Designing a minibinder for a protein-tyrosine-phosphatase

The target is a protein-tyrosine-phosphatase from Ferrithrix thermotolerans.

Target sequence: MKKVADLKIAVVCAGNICRSPMAEAILKDEINKRGLTWEVASRGTGSWHQGDGADPRAIETLKRHRLDASYHRAQRFSDDDFSVFDWILVMDKENLEALRSRAKNPDMVSKIHLYLELAGSKGPLREVPDPYFGGTDNFEAVFQLLRRYTPDLIDRILAQE

Starting binder: MIVEFFKDLFKNYDLKEKIRKYKNHPEYKEYYEKRGFALLIKVYLLFDENGELEPGVTEEDIEKLFQ

The two are predicted to dock like this:
């Protein structure tokens, strides 16, 4: 019975160095606090950062909040990942379309959700903005946005399982 | 009024448009140039899904972000 204890979750952004490593760290922390044993990984829709560590600004932002992504190495979302992960949580609509274009059947498509939309984010803010071209304040803003909704995200996943 | 601008922004536009309108607004473009979208996100977190302020939040709380 896979229902509660064994979920595998992917969080996905474009390059897998900013948004998705931060989301991964935040999600792991909340999962641990709740005593859940789900597995979380992150991926990129593209491969141009393959093998790179998380952006130093993402690492520093997480560190200020007592979270760690120093282990992170960027990895492109593979076609096999559709079978590995139960939930595939993307940061923005471009990520969503990139993965949907590679999904081969309705079951694969059904796994793909916008992170904030699945979390029940209110009204018009359904995407996580890309902080890459901004300064440290953009990274902190993205952190706060993700942290605000991650508990709700977990609740919504639990309600569906 | 500051609340009315953000209400309209949050109810009516997608994320890219929200950022663009904030970035180009005569009163907020300087904040965008200095801090990117950071203050916009902080303001957003003060609003509920209907585009109204969260309980206990006032217009003054928004104004303080821009001091």
């Amino acid at each position: 019975m896979k229902k509660v204890a064994d979920l595998k979750i992917a969080v996905v952004c474009a390059g897998n160095i900013c948004r998705s490593p931060m989301a991964e760290a935040i999600l792991k922390d909340e999962i641990n606090k709740r005593g859940l044993t789900w597995e979380v990984a992150s991926r990129g829709t593209g491969s141009w950062h393959q093998g790179d560590g998380a952006d130093p600004r993402a690492i520093e932002t997480l560190k200020r909040h007592r979270l760690d992504a120093s282990y992170h190495r960027a990895q492109r979302f593979s076609d096999d990942d559709f079978s590995v992960f139960d939930w595939i949580l993307v940061m923005d609509k471009e990520n969503l379309e990139a993965l949907r274009s590679r999904a081969k059947n309705p079951d694969m498509v059904s796994k793909i959700h916008l992170y904030l939309e699945l979390a029940g984010s209110k009204g018009p803010l359904r995407e996580v903005p890309d902080p890459y071209f901004g300064g440290t304040d953009n990274f902190e803003a993205v952190f706060q946005l993700l942290r605000r909704y991650t508990p709700d995200l977990i609740d919504r996943i639990l309600a569906q399982e | 009024m500051i609340v009315e601008f953000f209400k309209d922004l949050f109810k009516n536009y997608d994320l890219k448009e929200k950022i663009r309108k904030y970035k180009n607004h005569p009163e907020y473009k300087e904040y965008y140039e200095k801090r990117g979208f950071a203050l916009l996100i902080k303001v957003y977190l003060l609003f509920d899904e209907n585009g109204e302020l969260e309980p206990g939040v006032t217009e003054e709380d928004i104004e303080k972000l821009f001091q």

Every structure and binding outcome here is a computed prediction, untested by experiment.

What happens when the starting binder, the first parent, takes G36→R/I41→Q? Computed binding goes down sharply. In the parent, loop residue G36 only grazes the target's N138, while I41 in helix 4 rests against the target's A141. The variant cannot be placed reliably on the target. Arginine may crowd a turn suited to glycine, or polar glutamine may spoil a hydrophobic contact, but the pair does not separate these possibilities.

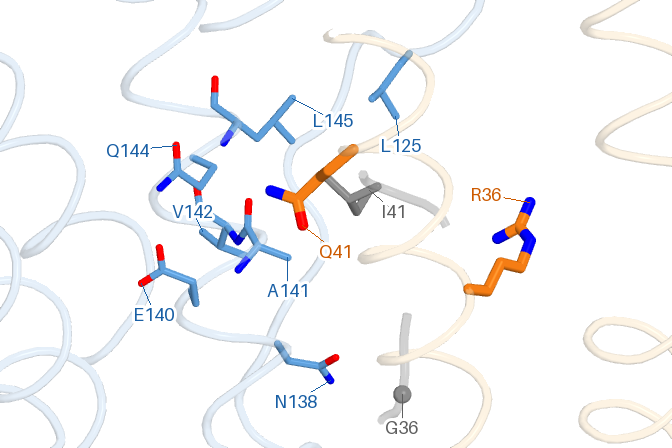
G36→R/I41→Q overlaid on the parent's pose near target N138 and A141, with old side chains gray, new ones orange and target residues blue. Throughout, dashed lines are the polar contacts of just the one model drawn; only those that persist from model to model count as bonds in the text.

How does F37→L/L39→T, in the binder's helix 4, fare? It is predicted to bind far more weakly. The parent's F37 lies against target P129, D130, P131, N138 and V142 and makes a backbone hydrogen bond to N138, whereas L39 has no lasting target contact. No dependable complex emerges for the variant. Leucine may cover the site less fully than a flat ring, though threonine could also unsettle the helix.

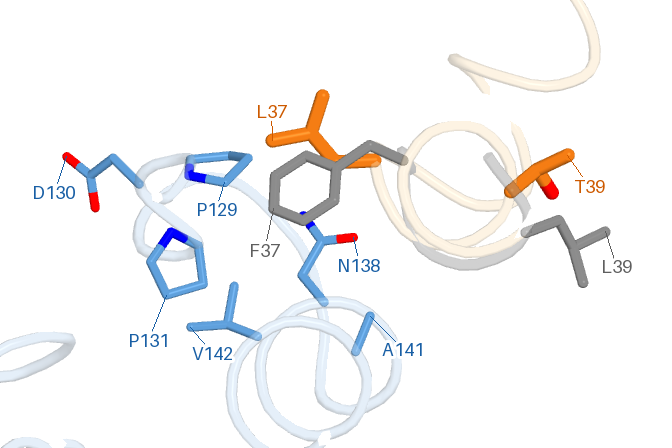
F37→L/L39→T, with target P129, P131, N138 and V142.

What does F37→R do on its own? It is predicted to impair binding severely, leaving the binder's placement uncertain. Arginine could in principle pair with the target's D130, but the surrounding prolines and valine probably suit a nonpolar ring better than a flexible, charged chain.

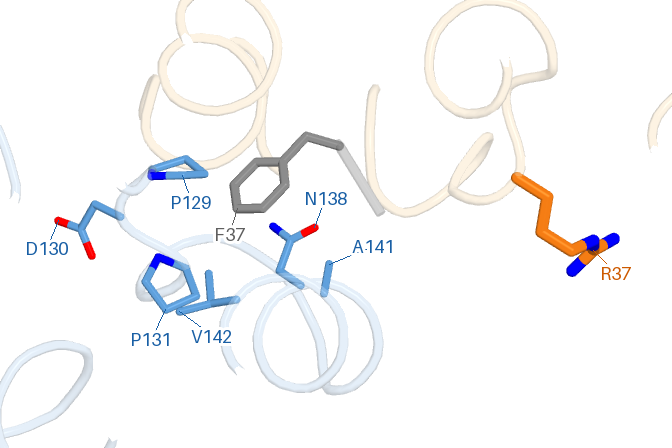
F37→R overlaid on the parent's pose beside target P129, D130 and P131.

What follows from E54→P, in a binder loop? The variant is predicted to bind much more weakly. E54 forms a salt bridge with the target's K122, and with proline there the model finds no convincing arrangement. Proline both removes the charge and restricts the backbone, so either effect could be responsible.

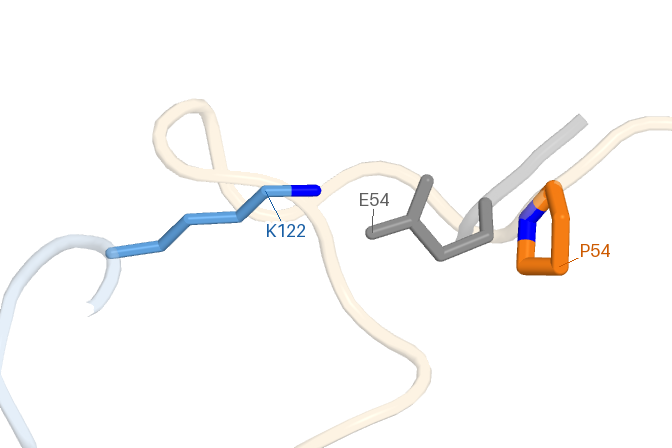
E54→P overlaid on the parent's pose next to target K122.

How does the binder respond to F37→H? Computed binding falls steeply, and no clear docking position remains. Histidine retains an aromatic ring, but a smaller and more polar one, which suggests that aromaticity alone does not satisfy the surface around target P129, P131 and V142.

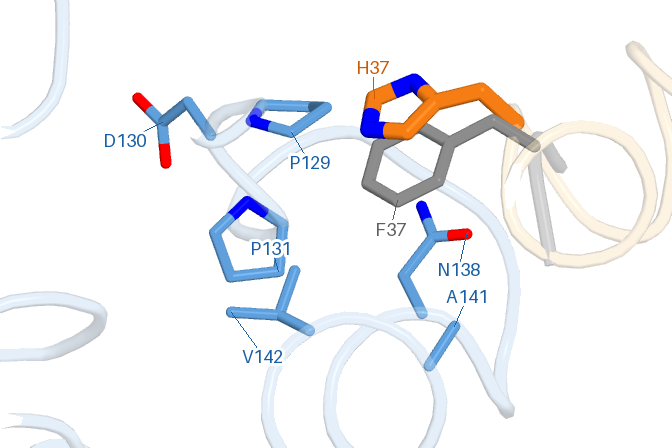
F37→H among target P129, P131, N138 and V142.

What comes of F37→I/I41→L? The pair is predicted to diminish binding greatly. Both positions stay hydrophobic, yet the variant has no trustworthy pose. Side-chain shape may matter where F37 meets the target's prolines, where I41 meets the target's A141, or both.

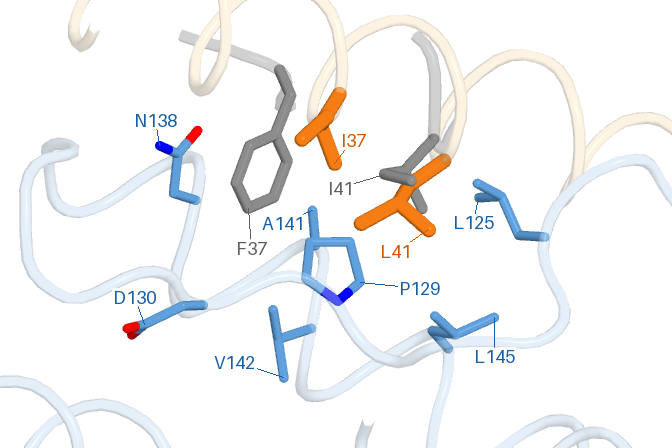
F37→I/I41→L near target P129, A141, V142 and L145.

What is the effect of Y44→L, further along helix 4? It is predicted to improve binding, and this variant becomes the parent. Tyrosine hydrogen-bonds to the target's S121 and the backbone of K122, and touches target L125. Leucine gives up the hydrogen bonds and keeps the L125 contact. A plausible reading is that nonpolar fit matters more here, since hydrogen bonds at an interface must repay the cost of shedding water.

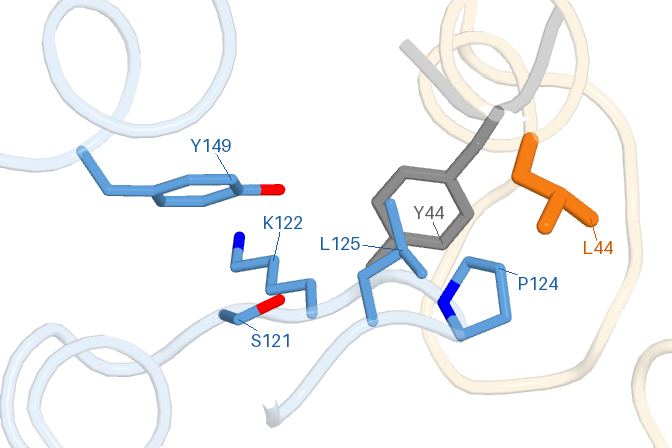
Y44→L beside target S121, K122 and L125.

With L44 in place, how does F37→L/L45→W perform? It is predicted to bind far more weakly. In this parent, F37 also reaches the target's A141, and L45 in helix 4 nestles against target L125, L145 and Y149. The variant's binding position is unresolved. Leucine may underfill one site while tryptophan overfills the other, but neither substitution is tested alone.

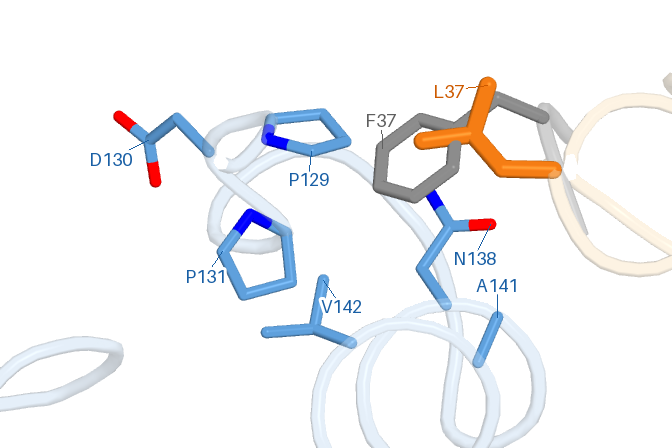
F37→L, from F37→L/L45→W, with target P129, P131 and A141.

What about F10→M/L15→P, in binder helices 1 and 2? Computed binding drops a long way. F10 sits against target G123 and P124, and L15 against target E127 and P129. In the variant, M10 merely brushes target K122 through P124, and P15 scarcely reaches target R126. The binder shifts, bringing its L9 and Y13 onto target P124 as its K18 leaves that residue. Salt bridges from binder K16 to target E94 and from binder R35 to target D137 also disappear. Proline may distort helix 2, although methionine could share the blame.

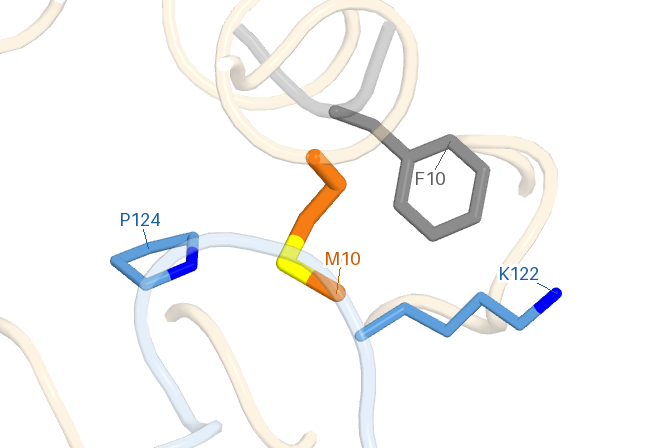
F10→M near target K122 and P124, with the parent overlaid on the variant's pose.

How does L15→K compare with the parent? It is predicted to impair binding heavily, and the complex cannot be modelled with confidence. Lysine might seem a natural partner for the target's E127, but its long, charged chain may fit poorly where leucine lies close against that residue and P129.

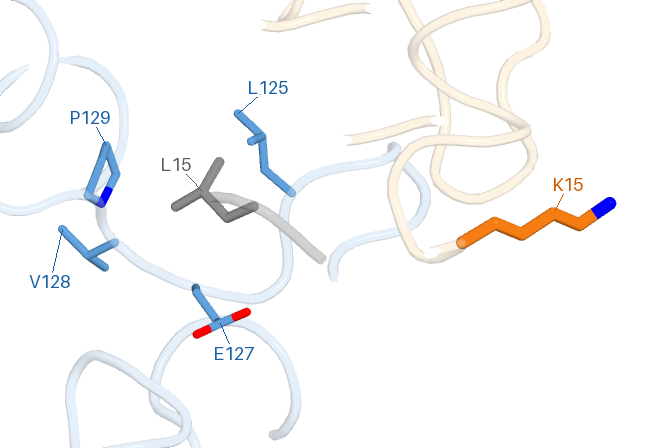
L15→K overlaid on the parent's pose alongside target E127 and P129.

What results from adding a hydroxyl with F37→Y? Computed binding goes down drastically, with no reliable placement. The phenylalanine ring is hemmed in by target P129, P131, A141 and V142, so the hydroxyl may lack either room or a hydrogen-bond partner.

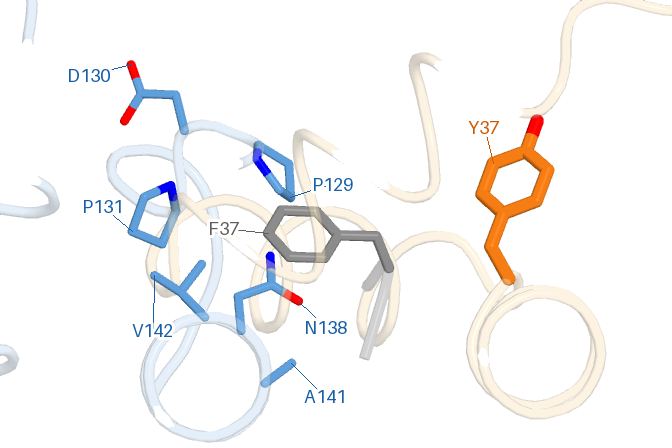
F37→Y overlaid on the parent's pose among target P129, P131, A141 and V142.

And F37→I by itself? This variant is predicted to bind much more weakly and settles into no clear pose. Isoleucine is hydrophobic, but it is shorter and branches near the backbone, so it probably cannot reproduce the ring's reach from target P129 to V142.

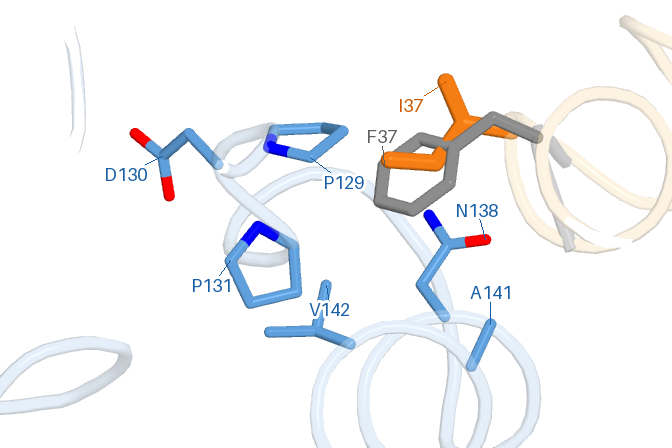
F37→I facing target P129, P131, N138 and V142.

What happens with F10→Y/L15→S? The pair is predicted to boost binding, and both substitutions pass into the parent. Y10 keeps phenylalanine's contacts with target G123 and P124. S15 lies against target L125 and E127 and hydrogen-bonds to the target backbone at R126 and E127. Binder I19 now covers target P129, formerly touched by L15, and binder K18 reaches target L125. A small polar residue may let helix 2 sit closer to this stretch, though the gain belongs to the pair.

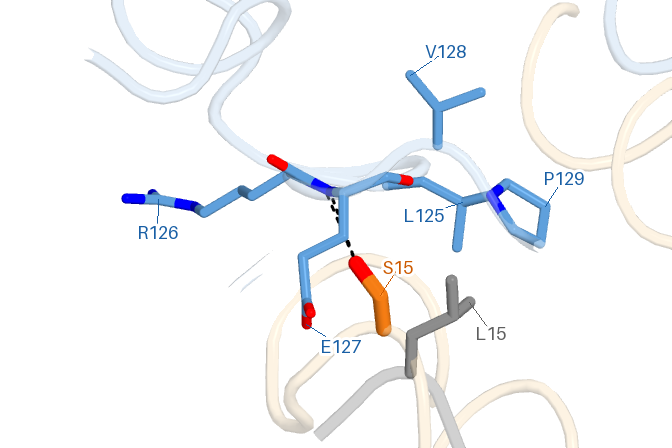
L15→S, from F10→Y/L15→S, beside target L125, R126 and E127.

What does K18→A do in helix 2? The variant is predicted to bind far more tightly and becomes the parent. Lysine hydrogen-bonds to the backbone of target G123 and leans on P124 and L125, while alanine keeps only the P124 contact. Binder Y10 moves from target G123 and P124 to K122 and L125, and binder D14 gains a salt bridge with target K93. Meanwhile S15 loses its hydrogen bond to the target's E127 backbone. Removing a long, charged side chain apparently lets its neighbors settle more favorably.

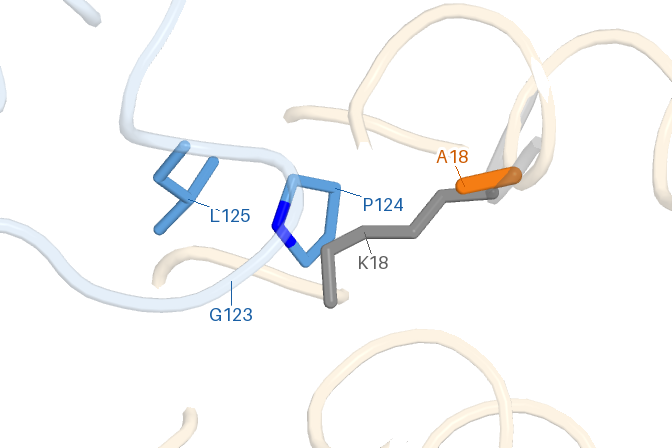
K18→A next to target G123, P124 and L125.

How does the binder loop substitution E49→S turn out? Computed binding is essentially unchanged, so the parent stays. Glutamate only skims the target's K122, and serine makes closer contact with it to no evident benefit.

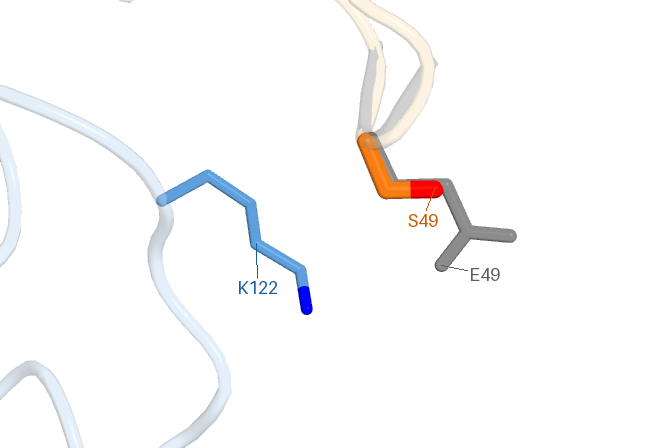
E49→S near target K122.

What if the charge is reversed with E49→K? The variant is predicted to bind about as tightly as the parent, which is retained. Lysine, like glutamate, hardly meets the target's K122, suggesting that this position is too peripheral for its charge to matter much.

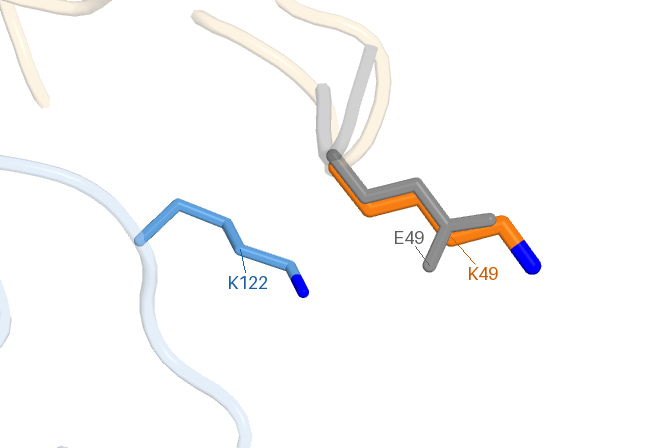
E49→K near target K122.

The best design carries F10→Y/L15→S/K18→A/Y44→L. Its interface is modelled with confidence, and it is predicted to bind far more tightly than the starting binder.

Final binder: MIVEFFKDLYKNYDSKEAIRKYKNHPEYKEYYEKRGFALLIKVLLLFDENGELEPGVTEEDIEKLFQ

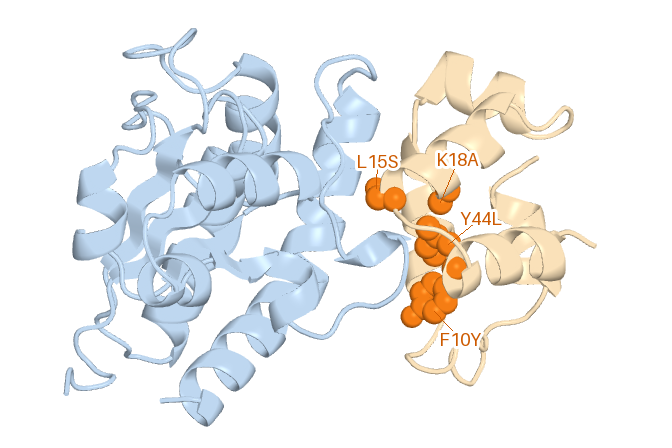
The final complex, with the target pale blue, the binder pale orange and the substituted side chains as orange spheres.

Against this target, the predictions favor phenylalanine at binder position 37, set against target P129, D130, P131, N138, A141 and V142. Arginine, histidine, tyrosine and isoleucine each diminish computed binding greatly there, as do both pairs containing leucine. Helix 4 continues the nonpolar face, with I41 on target A141, L44 on target P124 and L125, and L45 on target L145 and R148. Leucine is preferred to tyrosine at 44. Binder R35 and A38 meet target D137, although neither is varied.

Along target residues 122 to 129, the predictions favor small side chains on binder helix 2: alanine at 18, and serine at 15 together with tyrosine at 10 in helix 1. This arrangement leaves binder I19 on target P129 and binder D14 paired with target K93. They disfavor lysine at binder position 15 and proline at 54, as well as the pairs containing P15, W45, or R36 with Q41. Binder position 49 accepts glutamate, serine or lysine with little predicted difference.